# Design review: an antibody Fv against a histidine kinase

The starting design was an antibody Fv that sat across a patch of loops and helices on a histidine kinase, whose sequence here may represent a single domain.

Target sequence: MKISDVLRSKGGGVVTIKPDETVSGLLSLLAEHRIGACVVSIDGSTVDGIVSERDVVRHLHTSGTGILEAPVSQIMTSDVTTGSADDDIAALAGTMTEQRVRHVPIVDGEGRLTAIVSIGDVVKHRLSELQSEADQLRDYITH

Starting design: VH: QVQLVQSGAEVKKPGASVKVSCKAFGYTFTTYAMHWVRQAPGQGLEWVGWIFPLLGITNYAQKFQGRVTMTRDTSISTAYMELSRLRSDDTAVYYCARRIEGSPALAIWGQGTMVTVSS VL: DIQMTQSPSSVSASVGDRVTIACRASESVDIYVNWYQQRPGKAPQLLIYAASYLASGVPSRFSGSGSGTDFTLTINSLQPEDFATYYCQQNWGFYPTFGGGTKLEIK

Backbone model:
Amino acid sequence: MKISDVLRSKGGGVVTIKPDETVSGLLSLLAEHRIGACVVSIDGSTVDGIVSERDVVRHLHTSGTGILEAPVSQIMTSDVTTGSADDDIAALAGTMTEQRVRHVPIVDGEGRLTAIVSIGDVVKHRLSELQSEADQLRDYITH
Amino acid sequence: QVQLVQSGAEVKKPGASVKVSCKAFGYTFTTYAMHWVRQAPGQGLEWVGWIFPLLGITNYAQKFQGRVTMTRDTSISTAYMELSRLRSDDTAVYYCARRIEGSPALAIWGQGTMVTVSS
Amino acid sequence: DIQMTQSPSSVSASVGDRVTIACRASESVDIYVNWYQQRPGKAPQLLIYAASYLASGVPSRFSGSGSGTDFTLTINSLQPEDFATYYCQQNWGFYPTFGGGTKLEIK
Repeated sequence: MKISDVLRSKGGGVVTIKPDETVSGLLSLLAEHRIGACVVSIDGSTVDGIVSERDVVRHLHTSGTGILEAPVSQIMTSDVTTGSADDDIAALAGTMTEQRVRHVPIVDGEGRLTAIVSIGDVVKHRLSELQSEADQLRDYITH
Repeated sequence: QVQLVQSGAEVKKPGASVKVSCKAFGYTFTTYAMHWVRQAPGQGLEWVGWIFPLLGITNYAQKFQGRVTMTRDTSISTAYMELSRLRSDDTAVYYCARRIEGSPALAIWGQGTMVTVSS
Repeated sequence: DIQMTQSPSSVSASVGDRVTIACRASESVDIYVNWYQQRPGKAPQLLIYAASYLASGVPSRFSGSGSGTDFTLTINSLQPEDFATYYCQQNWGFYPTFGGGTKLEIK
């Protein structure tokens, strides 16, 4: 199963935030869209970073409330692992596990942001894939 | 149509306190921090602090710690800055300001409130 | 706190001149420097944010540049309305700070 299959079932739209936005603005955006992370992009197409509720909680703990009016670029992860719609779902799951990331931005052949895939998306479709394999094996040995 | 309207000028004696108000119009008051910046006559701009109205969280410049208190009343979309134990070098225009959409830069400013501290 | 050192403190120039104002941060502030114009008796107005982006309604004769610690504001072809005081500000740190200001006076 390819990531393109996951994206077809998931629907459209990628929520992004500009690196210049405040951390408090990030919290409002995450709450509005009911998401735990978003891609940081200066124009909606580049992948400049990724930032999560966990990043905000960590920096509030270590640095205090002053972070709330600082730019998102101060707390984002700039070294972002990306994927392709052509990637296999099992390979992406491996990448997420190895790099301990819960979200992977998907880019096209020109490096432009097209989607984001969460660990939840991967788990859902990987379980469906394993169930299908088990059913096919069962059918083979019963006929 | 976003604007900030401040309370009028104040004349105070040394040792007194002053409370300046800033009423917000045209946006969701609770989701933007309100900054306070002052300017003594003939001098530059000095950041005093901010309040995030949703939670009442504040951040004060070190110079003002212990003398400034920032509060808000969300029911009337109004932020307040109170400065205590006034001295003559607190004479300044006090501005409230809010950031632009998408940046922490301060694009929306109140008209300023002159606070004069004299014996 | 991050200190912002602004130079010169004043400059005399004529209409049509090109003027450059410098701002130095005591430590890296990435691109997060803003520039404000203040006319006498008025509140500051935002000119430039994030080092180089013009605020809405700001004439194209204003430009900003820089990253890290060194930043500049440039005014090409000065107009009579540009004679004012200019302030830089960083908002990278947790305590936003202003430069000391540059007064631009007519020669």

All structures and outcomes were computed rather than measured, with each effect judged by comparing predicted interfaces. Numbering runs sequentially along each chain and follows no antibody scheme. Binder residues are marked heavy or light, and all others belong to the target.

Heavy A33, H35, W50 and I57 covered the target between T65 and E69, while heavy F52 rested on S24. In CDR-H3, heavy R99 formed a salt bridge with E21, heavy G102 paired with the backbone of E21, and heavy P104 lay against T22. Light Y32 and W92 gathered around P71 and S73, and light F94 lay over S63, G66, I67 and A70.

## Trial 1: heavy E101Q and light Y32M

Heavy E101Q removed a charge from a CDR-H3 residue with no steady target contact. Light Y32M replaced a CDR-L1 tyrosine that lay against D20, P71 and S73 and hydrogen-bonded to D20, S73 and the P19 backbone. The pair ranked worse, and the starting design remained the current lead. The variant could not be placed reliably on the target, so its contacts offered no explanation.

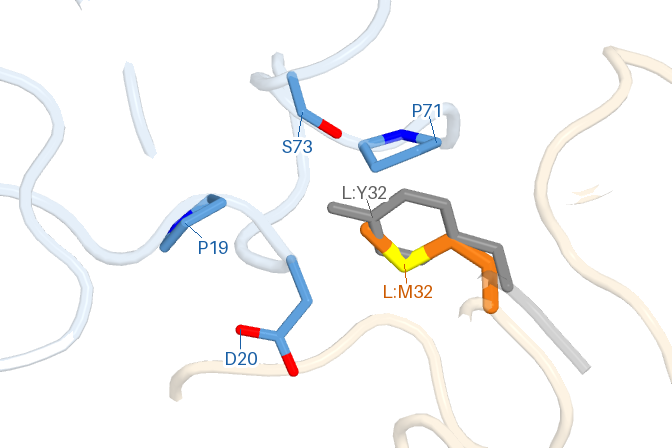
Light Y32M is shown with target P19, D20, P71 and S73, with the old side chain gray, the new one orange and the target residues blue. Dashes in these pictures mark polar contacts in a single prediction; the text goes by what most predictions agree on, which may be fewer bonds.

## Trial 2: heavy M34I and heavy P104A

Heavy M34I changed a CDR-H1 residue without a lasting target contact, and heavy P104A replaced the proline resting on T22. This design ranked better and became the current lead. Heavy A104 made a backbone-to-backbone hydrogen bond with D20, and heavy S103 also bonded to D20, while light Y32 lost its bonds to P19 and D20. Alanine has the backbone NH that proline lacks, which may explain the gain. Heavy I34 made no steady contact, though an indirect contribution remained possible.

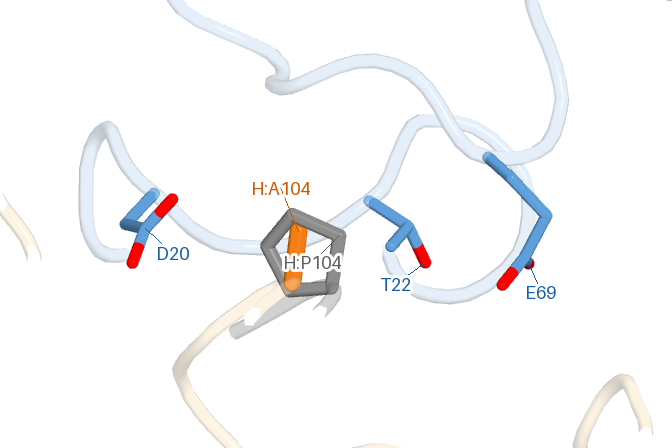
Heavy P104A is shown with target D20, T22 and E69.

## Trial 3: light P96R

Light P96R replaced a CDR-L3 proline that had no consistent contact with the target. The replacement was expected to help and was carried forward. The arginine hydrogen-bonded to the E69 backbone, and heavy A104 gained further backbone bonding to D20. A long, positive hydrogen-bond donor probably suited this acidic patch.

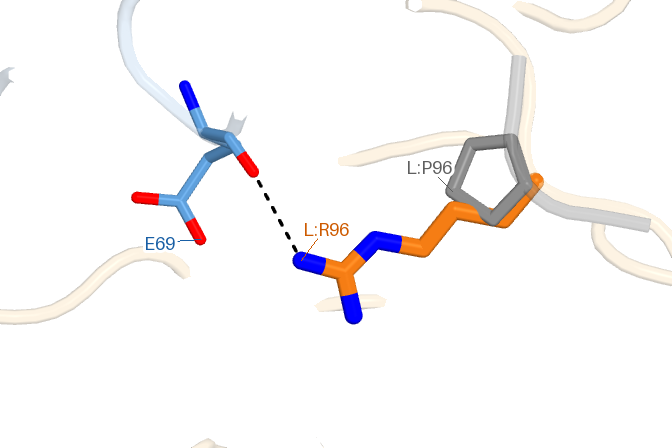
Light P96R is shown beside target E69.

## Trial 4: heavy E101D

Heavy E101D shortened an acidic side chain that only grazed E21. The ranking was essentially unchanged, and the replacement was not kept. Aspartate was just as peripheral, suggesting that side-chain length mattered little here, although heavy A104 lost its recently added bond to D20.

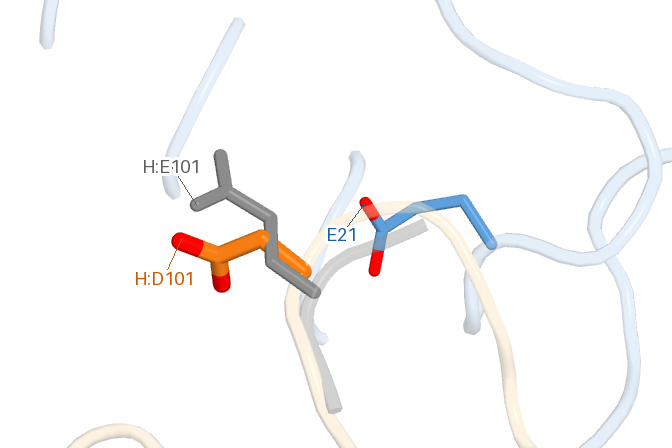
Heavy E101D is shown beside target E21.

## Trial 5: heavy F52I

In CDR-H2, heavy F52I exchanged the ring resting on S24 for a smaller, branched side chain. It ranked better and joined the current lead. The isoleucine settled against L68 instead, and that leucine was plausibly a better partner for a hydrophobic residue than the polar serine had been.

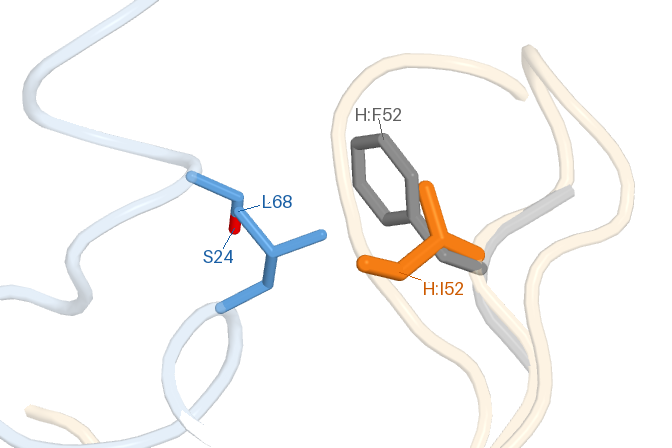
Heavy F52I is shown with target S24 and L68.

## Trial 6: light N91L and light W92H

Light N91L removed an amide that hydrogen-bonded to D20. Next to it, light W92H replaced a tryptophan that covered P71 and Q74 and bonded to Q74 through its backbone. Together they were expected to help, and both were kept.

Light L91 now lay against P71 and made a backbone bond to Q74, which light H92 merely brushed. Heavy G102 regained its backbone pairing with E21, heavy A104 reached P71, and light Y32 left D20 and bonded to the Q74 backbone. The loops seemed to fit better around P71, but neither replacement could be credited alone.

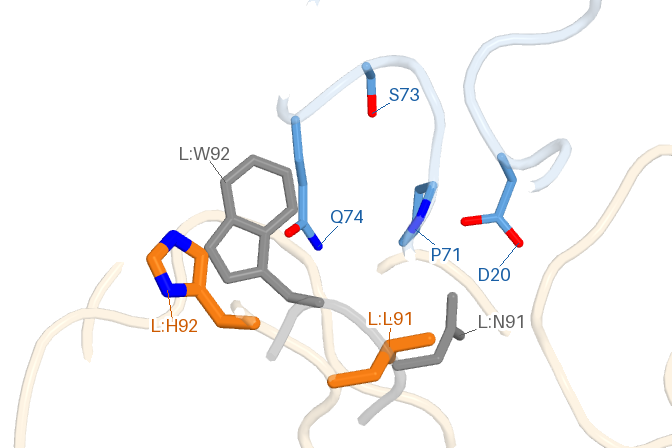
Light N91L and W92H are shown with target D20, P71, S73 and Q74.

## Trial 7: heavy A104R

Heavy A104R put a long, charged residue where alanine touched P71 and bonded to D20 through its backbone. The design ranked worse than the current lead and was dropped. Arginine kept those contacts, added a salt bridge with D20 and reached T22 and A70. However, heavy G102 lost its backbone pairing with E21, and light Y32 lost its hold on Q74. The extra bulk probably disturbed neighboring contacts worth more than the salt bridge.

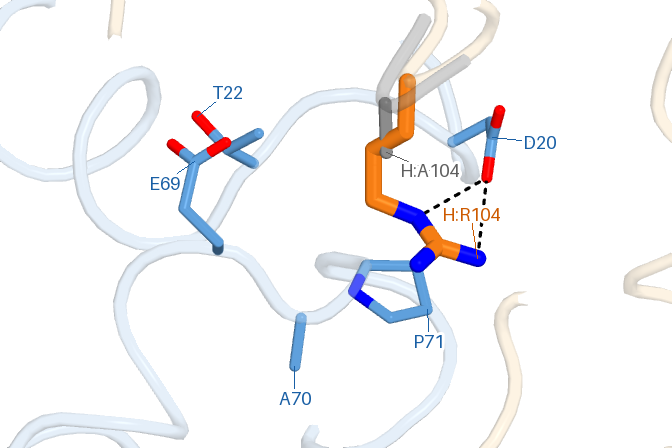
Heavy A104R is shown with target D20, T22, E69, A70 and P71.

## Trial 8: heavy W50K

Heavy W50K replaced the CDR-H2 tryptophan lying across G66 and E69. This was expected to hurt, so tryptophan stayed. Lysine still touched E69 and bonded to the T65 backbone, and heavy N59 gained a bond to T65. No salt bridge formed and the G66 contact disappeared, suggesting that a broad ring served this surface better than a flexible charge.

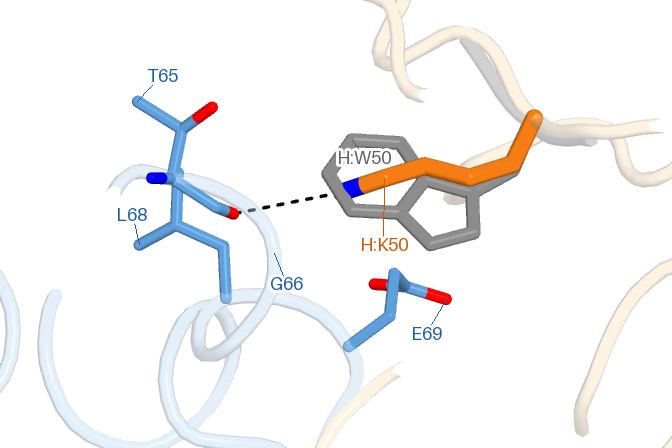
Heavy W50K is shown with target T65, G66, L68 and E69.

## Trial 9: heavy S103I and light G93Y

Heavy S103I replaced a serine that touched and hydrogen-bonded to D20. Light G93Y added a ring at a glycine whose backbone bonded to Q74. The pair ranked about level with the current lead and was not adopted. Heavy I103 only skimmed D20 and E21, while light Y93 kept the backbone bond and leaned on Q74. A loss and a gain may have cancelled, or both may have been unimportant.

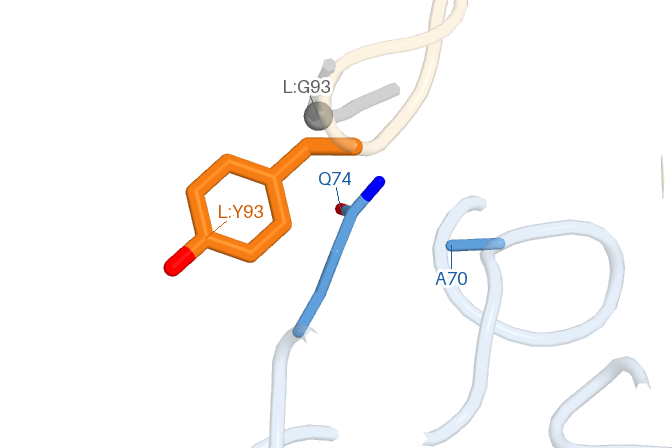
Light G93Y is shown with target A70 and Q74.

## Trial 10: heavy I52Q and heavy A104F

Heavy I52Q made the residue against L68 polar, and heavy A104F enlarged the alanine beside D20 and P71. The result ranked far worse, and neither was kept. No dependable arrangement of the complex emerged. Crowding in CDR-H3 and a poorer match to L68 were both plausible, but there were no contacts to confirm either.

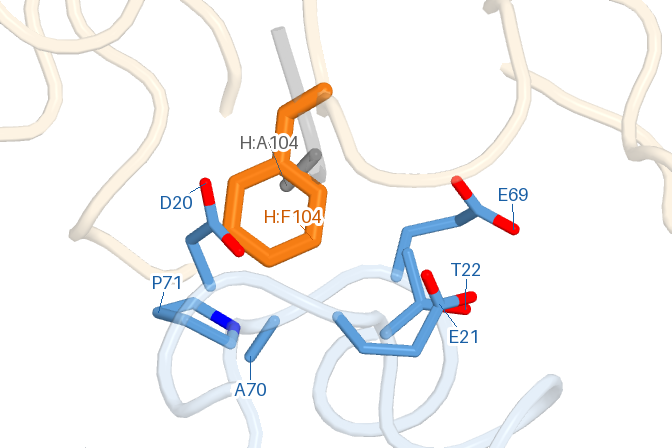
Heavy A104F is shown with target D20, E21, T22, E69, A70 and P71.

## Trial 11: light Y32S

Light Y32S removed a tyrosine that by now rested on P71 and Q74 and bonded to S73 and the Q74 backbone. Little difference was expected, and the current lead stood. Serine made a hydrogen bond to Q74, which may have offset the lost contacts. The ring appeared dispensable in this setting.

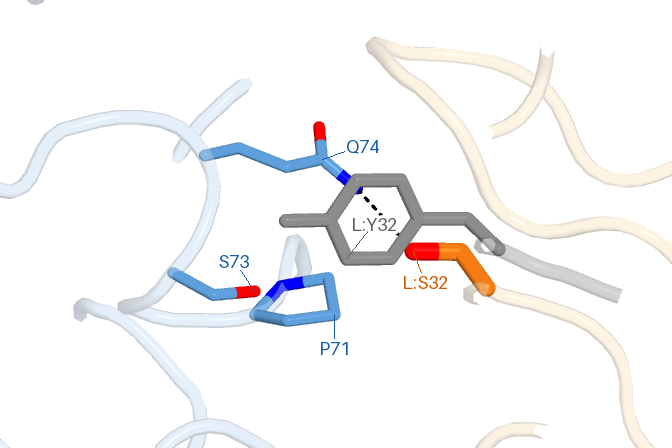
Light Y32S is shown with target P71, S73 and Q74.

## Trial 12: light L91T and light H92W

Light L91T replaced the leucine that touched P71 and bonded to Q74 through its backbone. Light H92W restored tryptophan where histidine grazed Q74. The combination ranked far worse and was discarded.

Light W92 recovered its contacts with P71 and Q74, but light T91 scarcely reached D20, A70 or P71. Light Y32 returned to D20 and light F94 to A70, while the contacts that heavy G102, heavy A104 and light Y32 had gained in trial 6 were lost. This reversal suggested that the two positions jointly influenced how the surrounding loops sat.

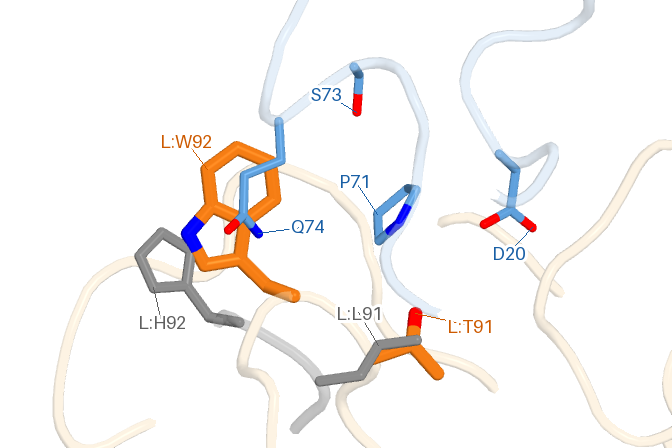
Light L91T and H92W are shown with target D20, P71, S73 and Q74.

## Trial 13: light Y32F and light R96G

Light Y32F took the hydroxyl from the tyrosine contacting P71, S73 and Q74, and light R96G removed the arginine bonded to the E69 backbone. These replacements were expected to hurt greatly and were not carried forward. Light F32 lay against P19, D20, P71 and S73, and light G96 had no stable contact. Light H92 gained a backbone bond to Q74, but CDR-H3 lost contacts with D20, E21 and P71. Given trial 3, losing the arginine was a likely contributor, though its share was not isolated.

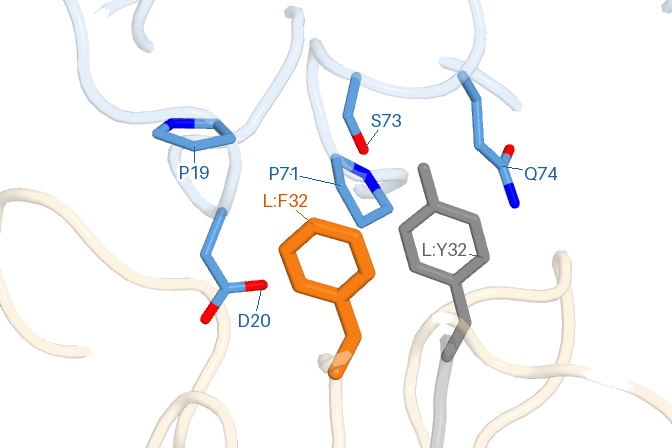
Light Y32F is shown with target P19, D20, P71, S73 and Q74.

## Trial 14: heavy W50H and heavy R99N

Heavy W50H shrank the ring over G66 and E69. Heavy R99N replaced the arginine that formed a salt bridge with E21 and hydrogen-bonded to T22. The variant ranked worse, leaving the current lead in place. Heavy H50 retained only E69, and heavy N99 made just glancing contact with E21, T22 and E69. Heavy I52 reached E69 and heavy N59 bonded to T65, while light Y32 lost its bond to the Q74 backbone. The missing salt bridge, the smaller ring or both could account for the decline.

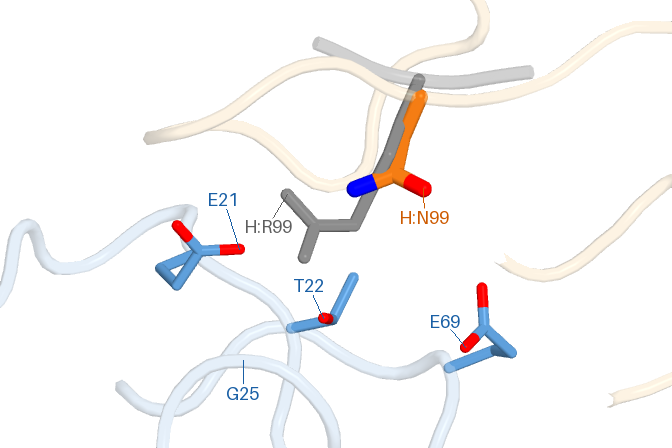
Heavy R99N is shown with target E21, T22, G25 and E69.

## The final design

The best design overall was the one from trial 6, carrying heavy M34I, F52I and P104A with light N91L, W92H and P96R. It ranked far better than the start, and its interface was predicted with confidence.

Final design: VH: QVQLVQSGAEVKKPGASVKVSCKAFGYTFTTYAIHWVRQAPGQGLEWVGWIIPLLGITNYAQKFQGRVTMTRDTSISTAYMELSRLRSDDTAVYYCARRIEGSAALAIWGQGTMVTVSS VL: DIQMTQSPSSVSASVGDRVTIACRASESVDIYVNWYQQRPGKAPQLLIYAASYLASGVPSRFSGSGSGTDFTLTINSLQPEDFATYYCQQLHGFYRTFGGGTKLEIK

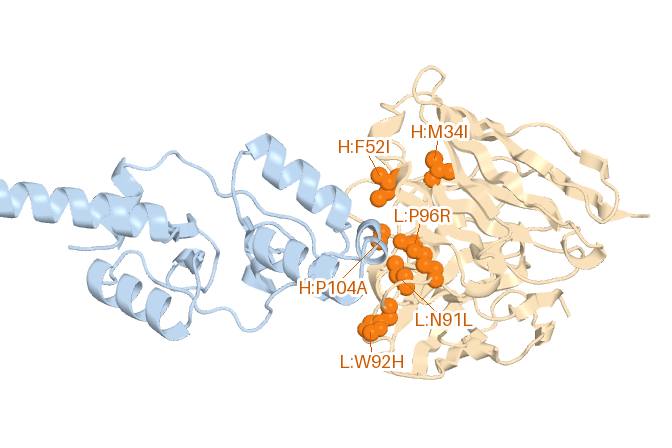
The final complex is shown with the target pale blue, the binder pale orange and the side chains that differ from the start as orange spheres.

## What this target wants from a binder

Along the target's D20 to T22 loop, the predictions favored close backbone pairing through heavy G102 and a small, non-proline residue at heavy 104, with heavy R99 supplying a positive charge for E21. From T65 to E69, they favored a broad aromatic at heavy 50, a branched hydrophobe at heavy 52 and an arginine at light 96 to reach the E69 backbone. Around P71 and Q74, they preferred leucine at light 91 paired with histidine at light 92. Serine at light 32 and aspartate at heavy 101 were tolerated.

The predictions argued against bulk at heavy 104 and lysine at heavy 50. Evidence from paired replacements also warned against a polar residue at heavy 52, threonine with tryptophan at light 91 and 92, and removing heavy R99 or light R96. Preserving the fit of the neighboring loops appeared to matter more than adding a salt bridge or hydrogen bond.